Nanobody replacements against an Actinomycetes VbhA domain protein

The surface covered by the nanobody was made up mostly of helices, with a few loop residues, and offered a mixture of polar and hydrophobic side chains. It belonged to an antitoxin VbhA domain-containing protein from Actinomycetes.

Target sequence: MAVSGDPEWAECYPDLFAELTIEQKWSVHNTIASNEMAGWEPTRGNVADLIALTRGAITLEEFVRRGREGLAAKQTSCDDHGCGVHL

Starting nanobody: ELQLVESGGGLVQAGGSLTVSCAASGFTVSNAAMGWSRQAPGKERELVAAILNDGIKNYADTVKGRFTISRDNAKNTLYLQMNSLKPEDTAMYYCAKFDSGFSLEFAYWGQGTQVTVSG

Predicted complex (target, then binder):
């Protein structure tokens, strides 16, 4: 297991990233980081959905639908990792 | 100012191939989540392909295996390669730049390029 190879977002949500290859972990991390710079404040659910999309576990249509539903259902939540914005 | 200009549409026989292009200005395609939507007459707009900020690609089930999204960072251009075209692929094809939260509601999109598949 690579000690210094994992990106920060994988360390924030190790359970969500556990099944990804190192290449997939960096792809998800870089996608999150790019959109954070543009003002995105992802929830844990948003991160989980992006990972599911990356793994091919959900379709593009489902990803967009979940994002829309997540916005409508957005609530303050506690995450045990403490990463990202919890409103 | 953001601009997206689509081109490369046309008339194609069923089973044929076509590539449409989207020249972007006002931002760098390599750092953006972008996609292609299409709208057939009398139908709602359908998102058919997306490429995320780091290059992850995803497709609607209706085009999976036939369409390929790509970008050329040097030309600041997004592409959609369409193979095995069917009459039901006939539509106006629009390039889109997603909002930072992957929302299509606030996406920027171009004027579109018409693809017509006969047969």
């Amino acid at each position: 297991m690579a000690v210094s190879g994992d990106p920060e977002w994988a360390e924030c949500y190790p359970d969500l990233f556990a099944e990804l290859t190192i290449e997939q972990k960096w792809s998800v991390h870089n996608t999150i980081a790019s959109n954070e710079m543009a003002g995105w404040e992802p929830t844990r659910g948003n991160v989980a959905d992006l990972i599911a999309l990356t793994r091919g576990a959900i379709t593009l249509e489902e990803f967009v639908r979940r994002g829309r539903e997540g916005l409508a259902a957005k609530q303050t939540s506690c995450d045990d990792h403490g990463c990202g914005v919890h409103l | 100012e953001l601009q997206l200009v689509e081109s490369g549409g046309g008339l194609v026989q069923a089973g044929g191939s076509l590539t449409v292009s989207c020249a972007a200005s006002g931002f760098t395609v390599s750092n953006a989540a972008m996609g292609w939507s299409r709208q057939a007459p009398g139908k709602e707009r359908e998102l058919v392909a997306a490429i995320l900020n780091d290059g992850i690609k995803n497709y609607a089930d209706t085009v999976k295996g036939r369409f390929t999204i790509s970008r050329d960072n040097a030309k600041n251009t997004l592409y959609l390669q369409m193979n095995s075209l069917k009459p039901e692929d006939t539509a106006m094809y629009y390039c889109a730049k997603f909002d930072s939260g992957f929302s299509l509601e606030f996406a920027y999109w171009g004027q579109g390029t018409q693809v017509t598949v006969s047969g």

All structures and binding effects described here were computed, and only experiments could confirm them. Residues are numbered sequentially along each chain rather than by an antibody scheme. Each variant was compared with the working design, the best one so far. At first this was the starting nanobody, which could not be placed reliably on the target.

Ser103Asn, in CDR3, was predicted to be neutral and was not kept. Neither version had a dependable binding mode, so no contacts could be compared.

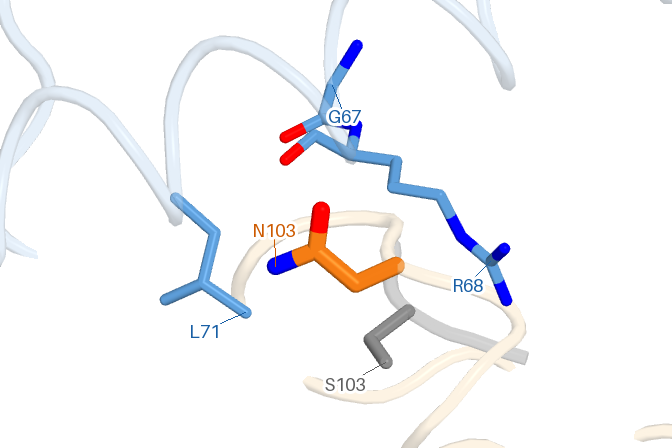
Ser103Asn near target Gly67, Arg68 and Leu71, with the old side chain gray, the new one orange and target residues blue. Dashes in these pictures mark polar contacts in a single prediction; the text counts only contacts that most of the models share.

Asp54Tyr/Asn58Gly/Gly101Val improved the modelled interface and became the working design. A defined complex emerged, with CDR2 Tyr54 lying against target Asn30 and hydrogen bonding through its backbone to target Ser27. Gly58 only grazed target Leu53 and Leu60, while CDR3 Val101 rested on target Thr31 and Asn35. The added packing may have helped, but no single replacement could be credited.

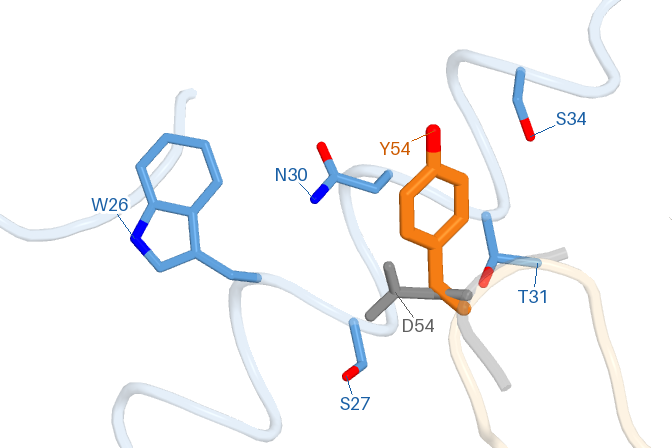
Asp54Tyr beside target Trp26, Ser27, Asn30, Thr31 and Ser34.

Tyr54Thr was expected to give a weaker binder and was dropped. The nanobody lost its defined placement, suggesting that a short, branched side chain could not stand in for the ring against target Asn30.

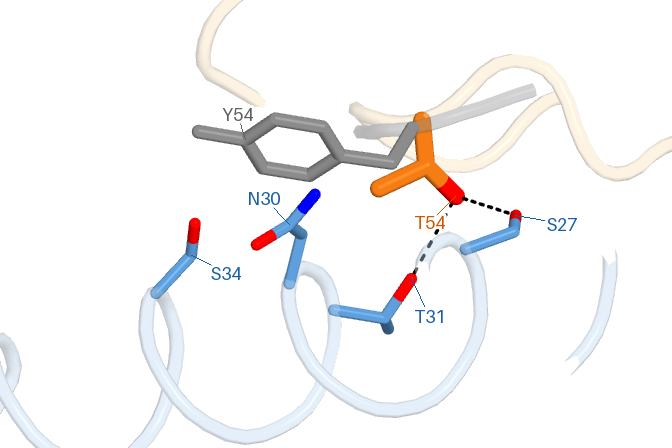
Tyr54Thr with target Ser27, Asn30, Thr31 and Ser34.

Asn53Gln/Ile56Asp, in CDR2, brought a predicted loss. Gln53 stayed marginal, like the asparagine before it. Ile56 had nestled among target Ser27, Val28, Leu50, Leu53 and Thr54, whereas Asp56 reached only Ser27 and Thr54, hydrogen bonding to both. The backbone bonds from binder Tyr54 to target Ser27 and from binder Tyr59 to target Leu60 also disappeared. A charge was probably a poor fit for this largely hydrophobic patch.

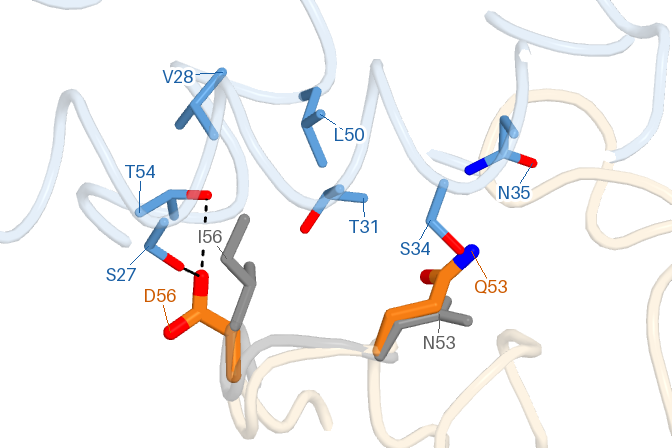
Asn53Gln/Ile56Asp among target Ser27, Val28, Asn35, Leu50 and Thr54.

With Asn31Thr/Ser100Tyr, the modelled interface was about as good as before, and the working design stood. CDR1 position 31 had no lasting contact in either form, and CDR3 Tyr100 merely brushed target Asn35 where serine had made no steady contact.

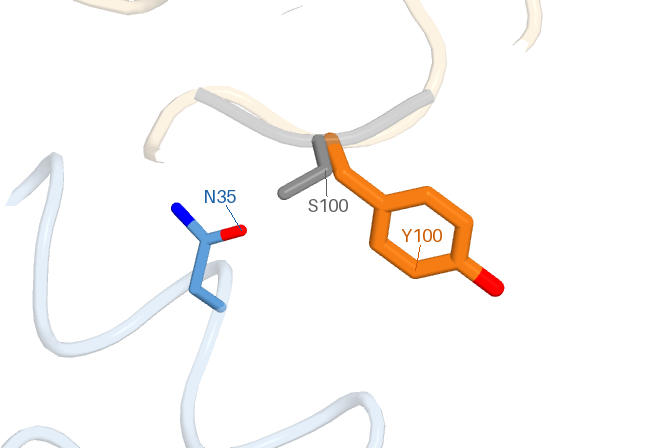
Ser100Tyr next to target Asn35.

Asn53Ser/Tyr54Glu was predicted to be neutral and was set aside. Glu54 gave up the tyrosine's contacts, and binder Tyr59 lost its backbone bond to target Leu60. However, Ser53 hydrogen bonded to target Thr31 and binder Leu52 gained packing against target Phe63, which may have compensated.

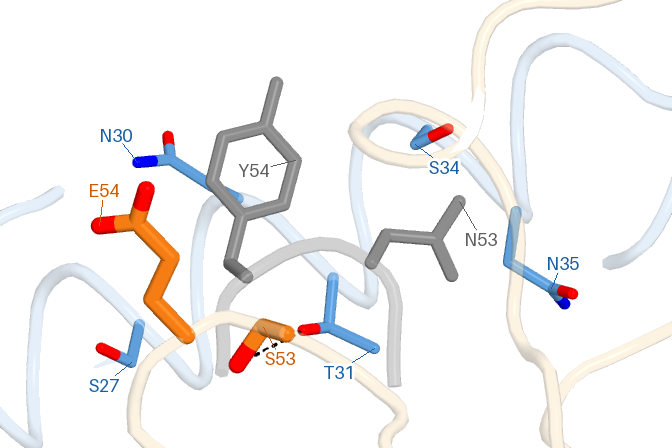
Asn53Ser/Tyr54Glu with target Ser27, Asn30, Thr31, Ser34 and Asn35.

Ile56Asn was predicted to be deleterious, and no reliable complex remained. Asparagine is close to isoleucine in size but polar, so the result pointed to a need for hydrophobic packing against target Val28, Leu50 and Leu53. Ile56 stayed.

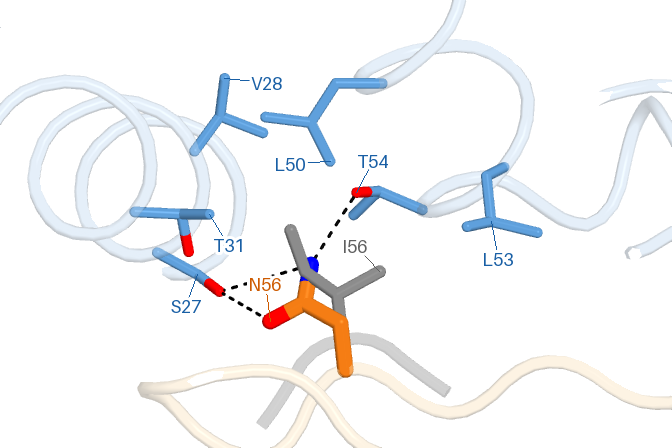
Ile56Asn among target Ser27, Val28, Leu50, Leu53 and Thr54.

Ser103Thr made little predicted difference and was not adopted. Serine had skimmed target Val64, Arg68 and Leu71, and threonine settled more firmly on Arg68 without evident benefit.

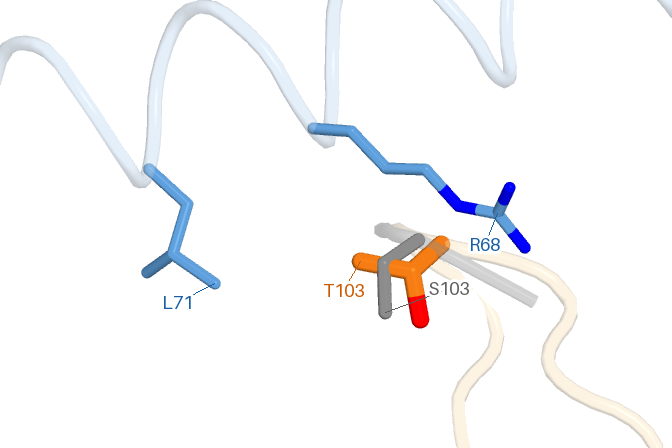
Ser103Thr beside target Arg68 and Leu71.

Asn53Glu gave a predicted gain and entered the working design. Glancing contacts with target Ser34 and Asn35 gave way to a hydrogen bond with Asn35. The carboxylate may have mattered as well as the reach, since the equally long glutamine had made no such bond, albeit alongside another replacement.

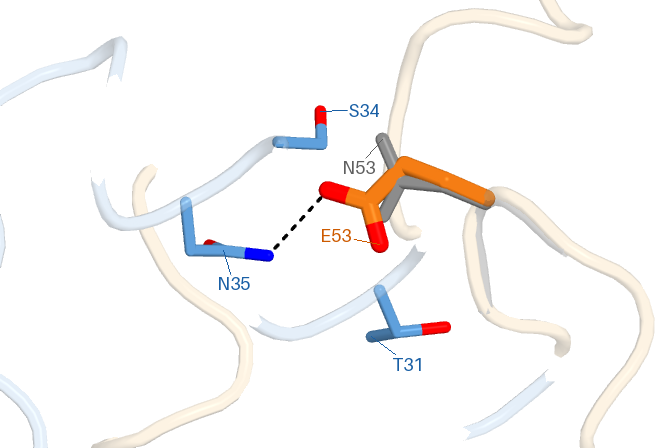
Asn53Glu near target Thr31, Ser34 and Asn35.

Lys57Thr, in CDR2, left the modelled interface essentially unchanged and was not retained. Both side chains made only faint contact with target Leu53, consistent with a peripheral position.

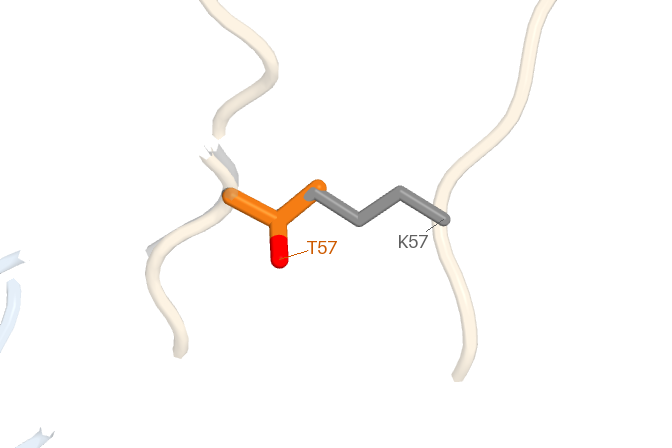
Lys57Thr, with no target residue close enough to be drawn.

Ser100Tyr/Ser103Asn was expected to be a stronger binder, and both replacements were carried forward. Binder Ser100 by now lay against target Trp40. Tyr100 kept that contact, and also packed against target Ala38 and hydrogen bonded to its backbone. Asn103 leaned on target Trp40, which serine had only grazed. Each replacement had appeared earlier in a neutral variant, so the benefit may have depended on their pairing or on the changes made since.

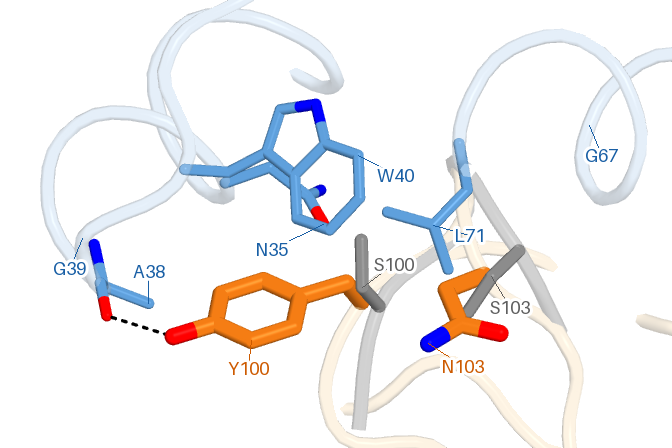
Ser100Tyr/Ser103Asn with target Asn35, Ala38, Trp40 and Leu71.

The modelled interface improved with Phe102Gln, in CDR3, which joined the working design. Its own contacts did not explain this, as phenylalanine had packed against target Asn35, Trp40, Asn46 and Leu50, while glutamine scarcely reached target Leu71. The hydrogen bonds from binder Glu53 to target Asn35 and from binder Tyr100 to target Ala38 were also lost. Elsewhere, binder Leu47 gained packing with target Val64 and binder Phe98 with target Phe63, and binder Ile56 traded target Leu50 for Thr31. Removing the ring perhaps let the rest of the nanobody seat better.

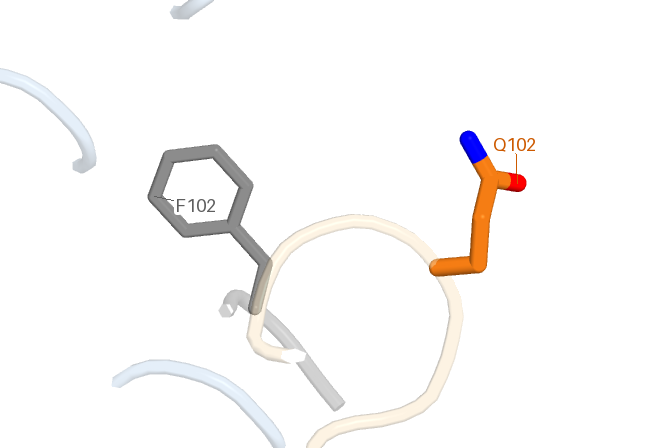
Phe102Gln, with the old binder laid onto the new pose and no target residue near enough to draw.

Tyr54Ala caused a large predicted loss and was rejected. Alanine still touched target Ser27 and Asn30, but the backbone hydrogen bond was gone, as was the packing just gained by binder Leu47, Ile56 and Phe98. In this setting the tyrosine seemed to help position the wider interface.

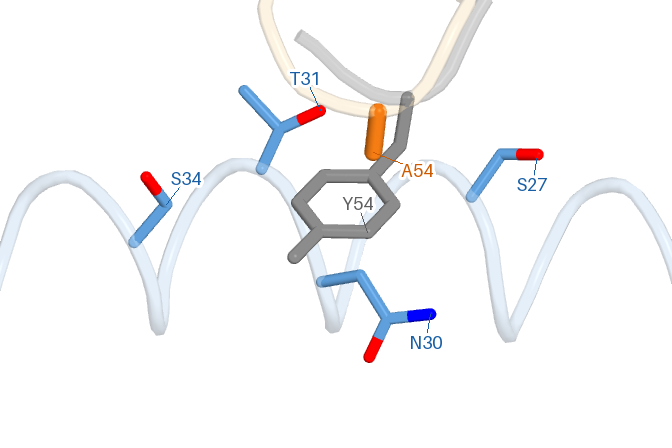
Tyr54Ala beside target Ser27, Asn30, Thr31 and Ser34.

Under Ala50Leu/Val101Ser, the modelled interface deteriorated sharply. CDR2 Leu50 added target Phe63 to alanine's contact with target Leu60, and Ser101 kept valine's partners, target Asn35 and Trp40, while gaining hydrogen bonds to them. Yet binder Tyr59 lost its backbone bond to target Leu60, and binder Leu47 and Ile56 parted from target Val64 and Thr31, respectively. Extra bulk at binder position 50 may have pried the surfaces apart, though losing the valine could also have been responsible.

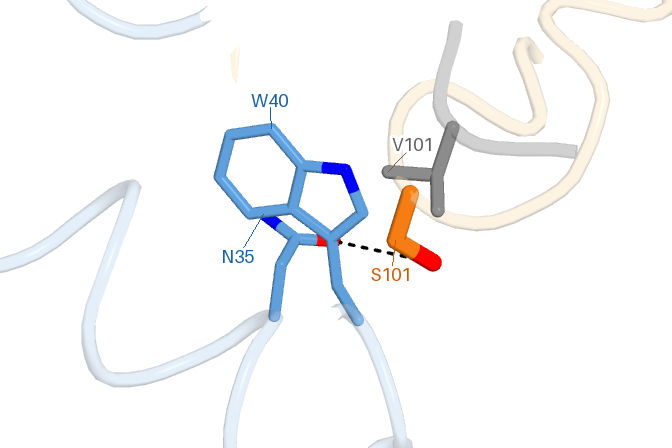
Val101Ser with target Asn35 and Trp40.

Ala50Trp/Ile56His was expected to be a much weaker binder. Trp50 lay against target Thr59 and Leu60, while His56 retained only a faint touch on target Thr54 out of isoleucine's patch. The nanobody shifted, and its Tyr54 and Tyr59 lost their backbone bonds to the target. Either large ring may have been too much to accommodate, and neither was kept.

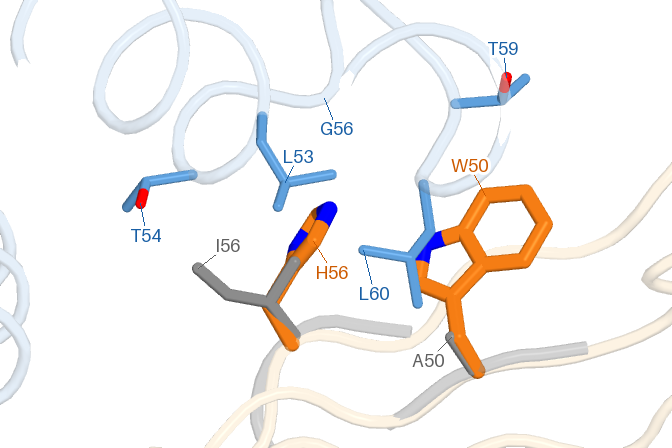
Ala50Trp/Ile56His near target Leu53, Thr54, Thr59 and Leu60, with the old binder laid onto the new pose.

Leu52Thr, in CDR2, was predicted to be strongly deleterious. Leucine had made only light contact with target Thr31, Leu50 and Leu53, whereas threonine packed against Thr31 and hydrogen bonded to it. Meanwhile, hydrogen bonds from binder Tyr100 to target Asn35 and from the binder Leu104 backbone to target Arg68 vanished, along with the contact between binder Leu47 and target Val64. Leucine may have supported the fit more than its own contacts suggested.

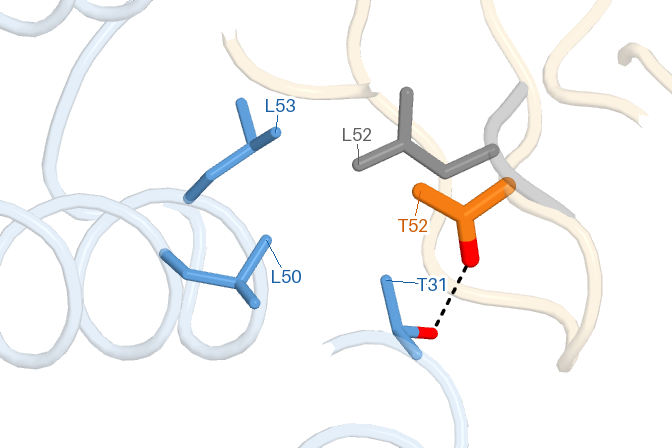
Leu52Thr with target Thr31, Leu50 and Leu53.

The best design overall carried Asn53Glu/Asp54Tyr/Asn58Gly/Ser100Tyr/Gly101Val/Phe102Gln/Ser103Asn. It had a confidently modelled interface and was expected to be a far stronger binder than the start.

Final nanobody: ELQLVESGGGLVQAGGSLTVSCAASGFTVSNAAMGWSRQAPGKERELVAAILEYGIKGYADTVKGRFTISRDNAKNTLYLQMNSLKPEDTAMYYCAKFDYVQNLEFAYWGQGTQVTVSG

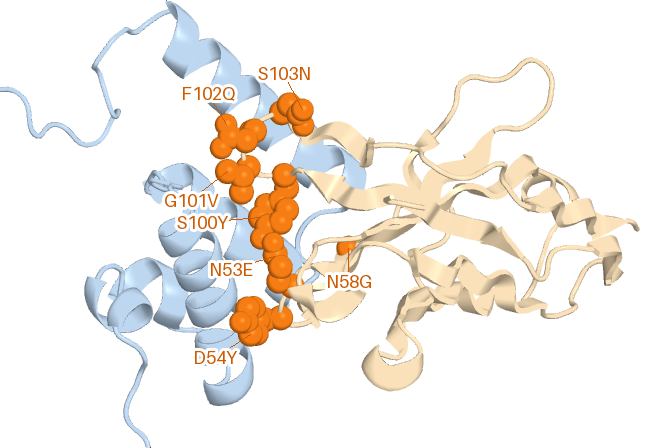
The whole final complex, with the target pale blue, the binder pale orange and side chains that differ from the start as orange spheres.

For this target, the predictions favored hydrophobic packing supported by backbone hydrogen bonds. In CDR2, that meant the aliphatic Ile56 against target Val28, Thr31 and Leu53, the aromatic Tyr54 on target Asn30, and the Tyr59 backbone bonded to target Leu60. Leu52 and Glu53 were also preferred in this loop, although the glutamate's hydrogen bond did not persist. In CDR3, Phe98 and Tyr100 covered target Phe63, Val101 met target Asn35 and Trp40, and Leu104 lay along the target helix from Val64 to Leu71. Framework Leu47 added packing on target Leu60 and Val64, though none of these CDR3 or framework contacts was tested alone.

On the binder, the predictions argued against polar residues at 52 and 56, small residues at 54, phenylalanine rather than glutamine at 102 and, less certainly, bulk at 50. They gave no advantage to variants that gained local hydrogen bonds while giving up packing and backbone bonds elsewhere.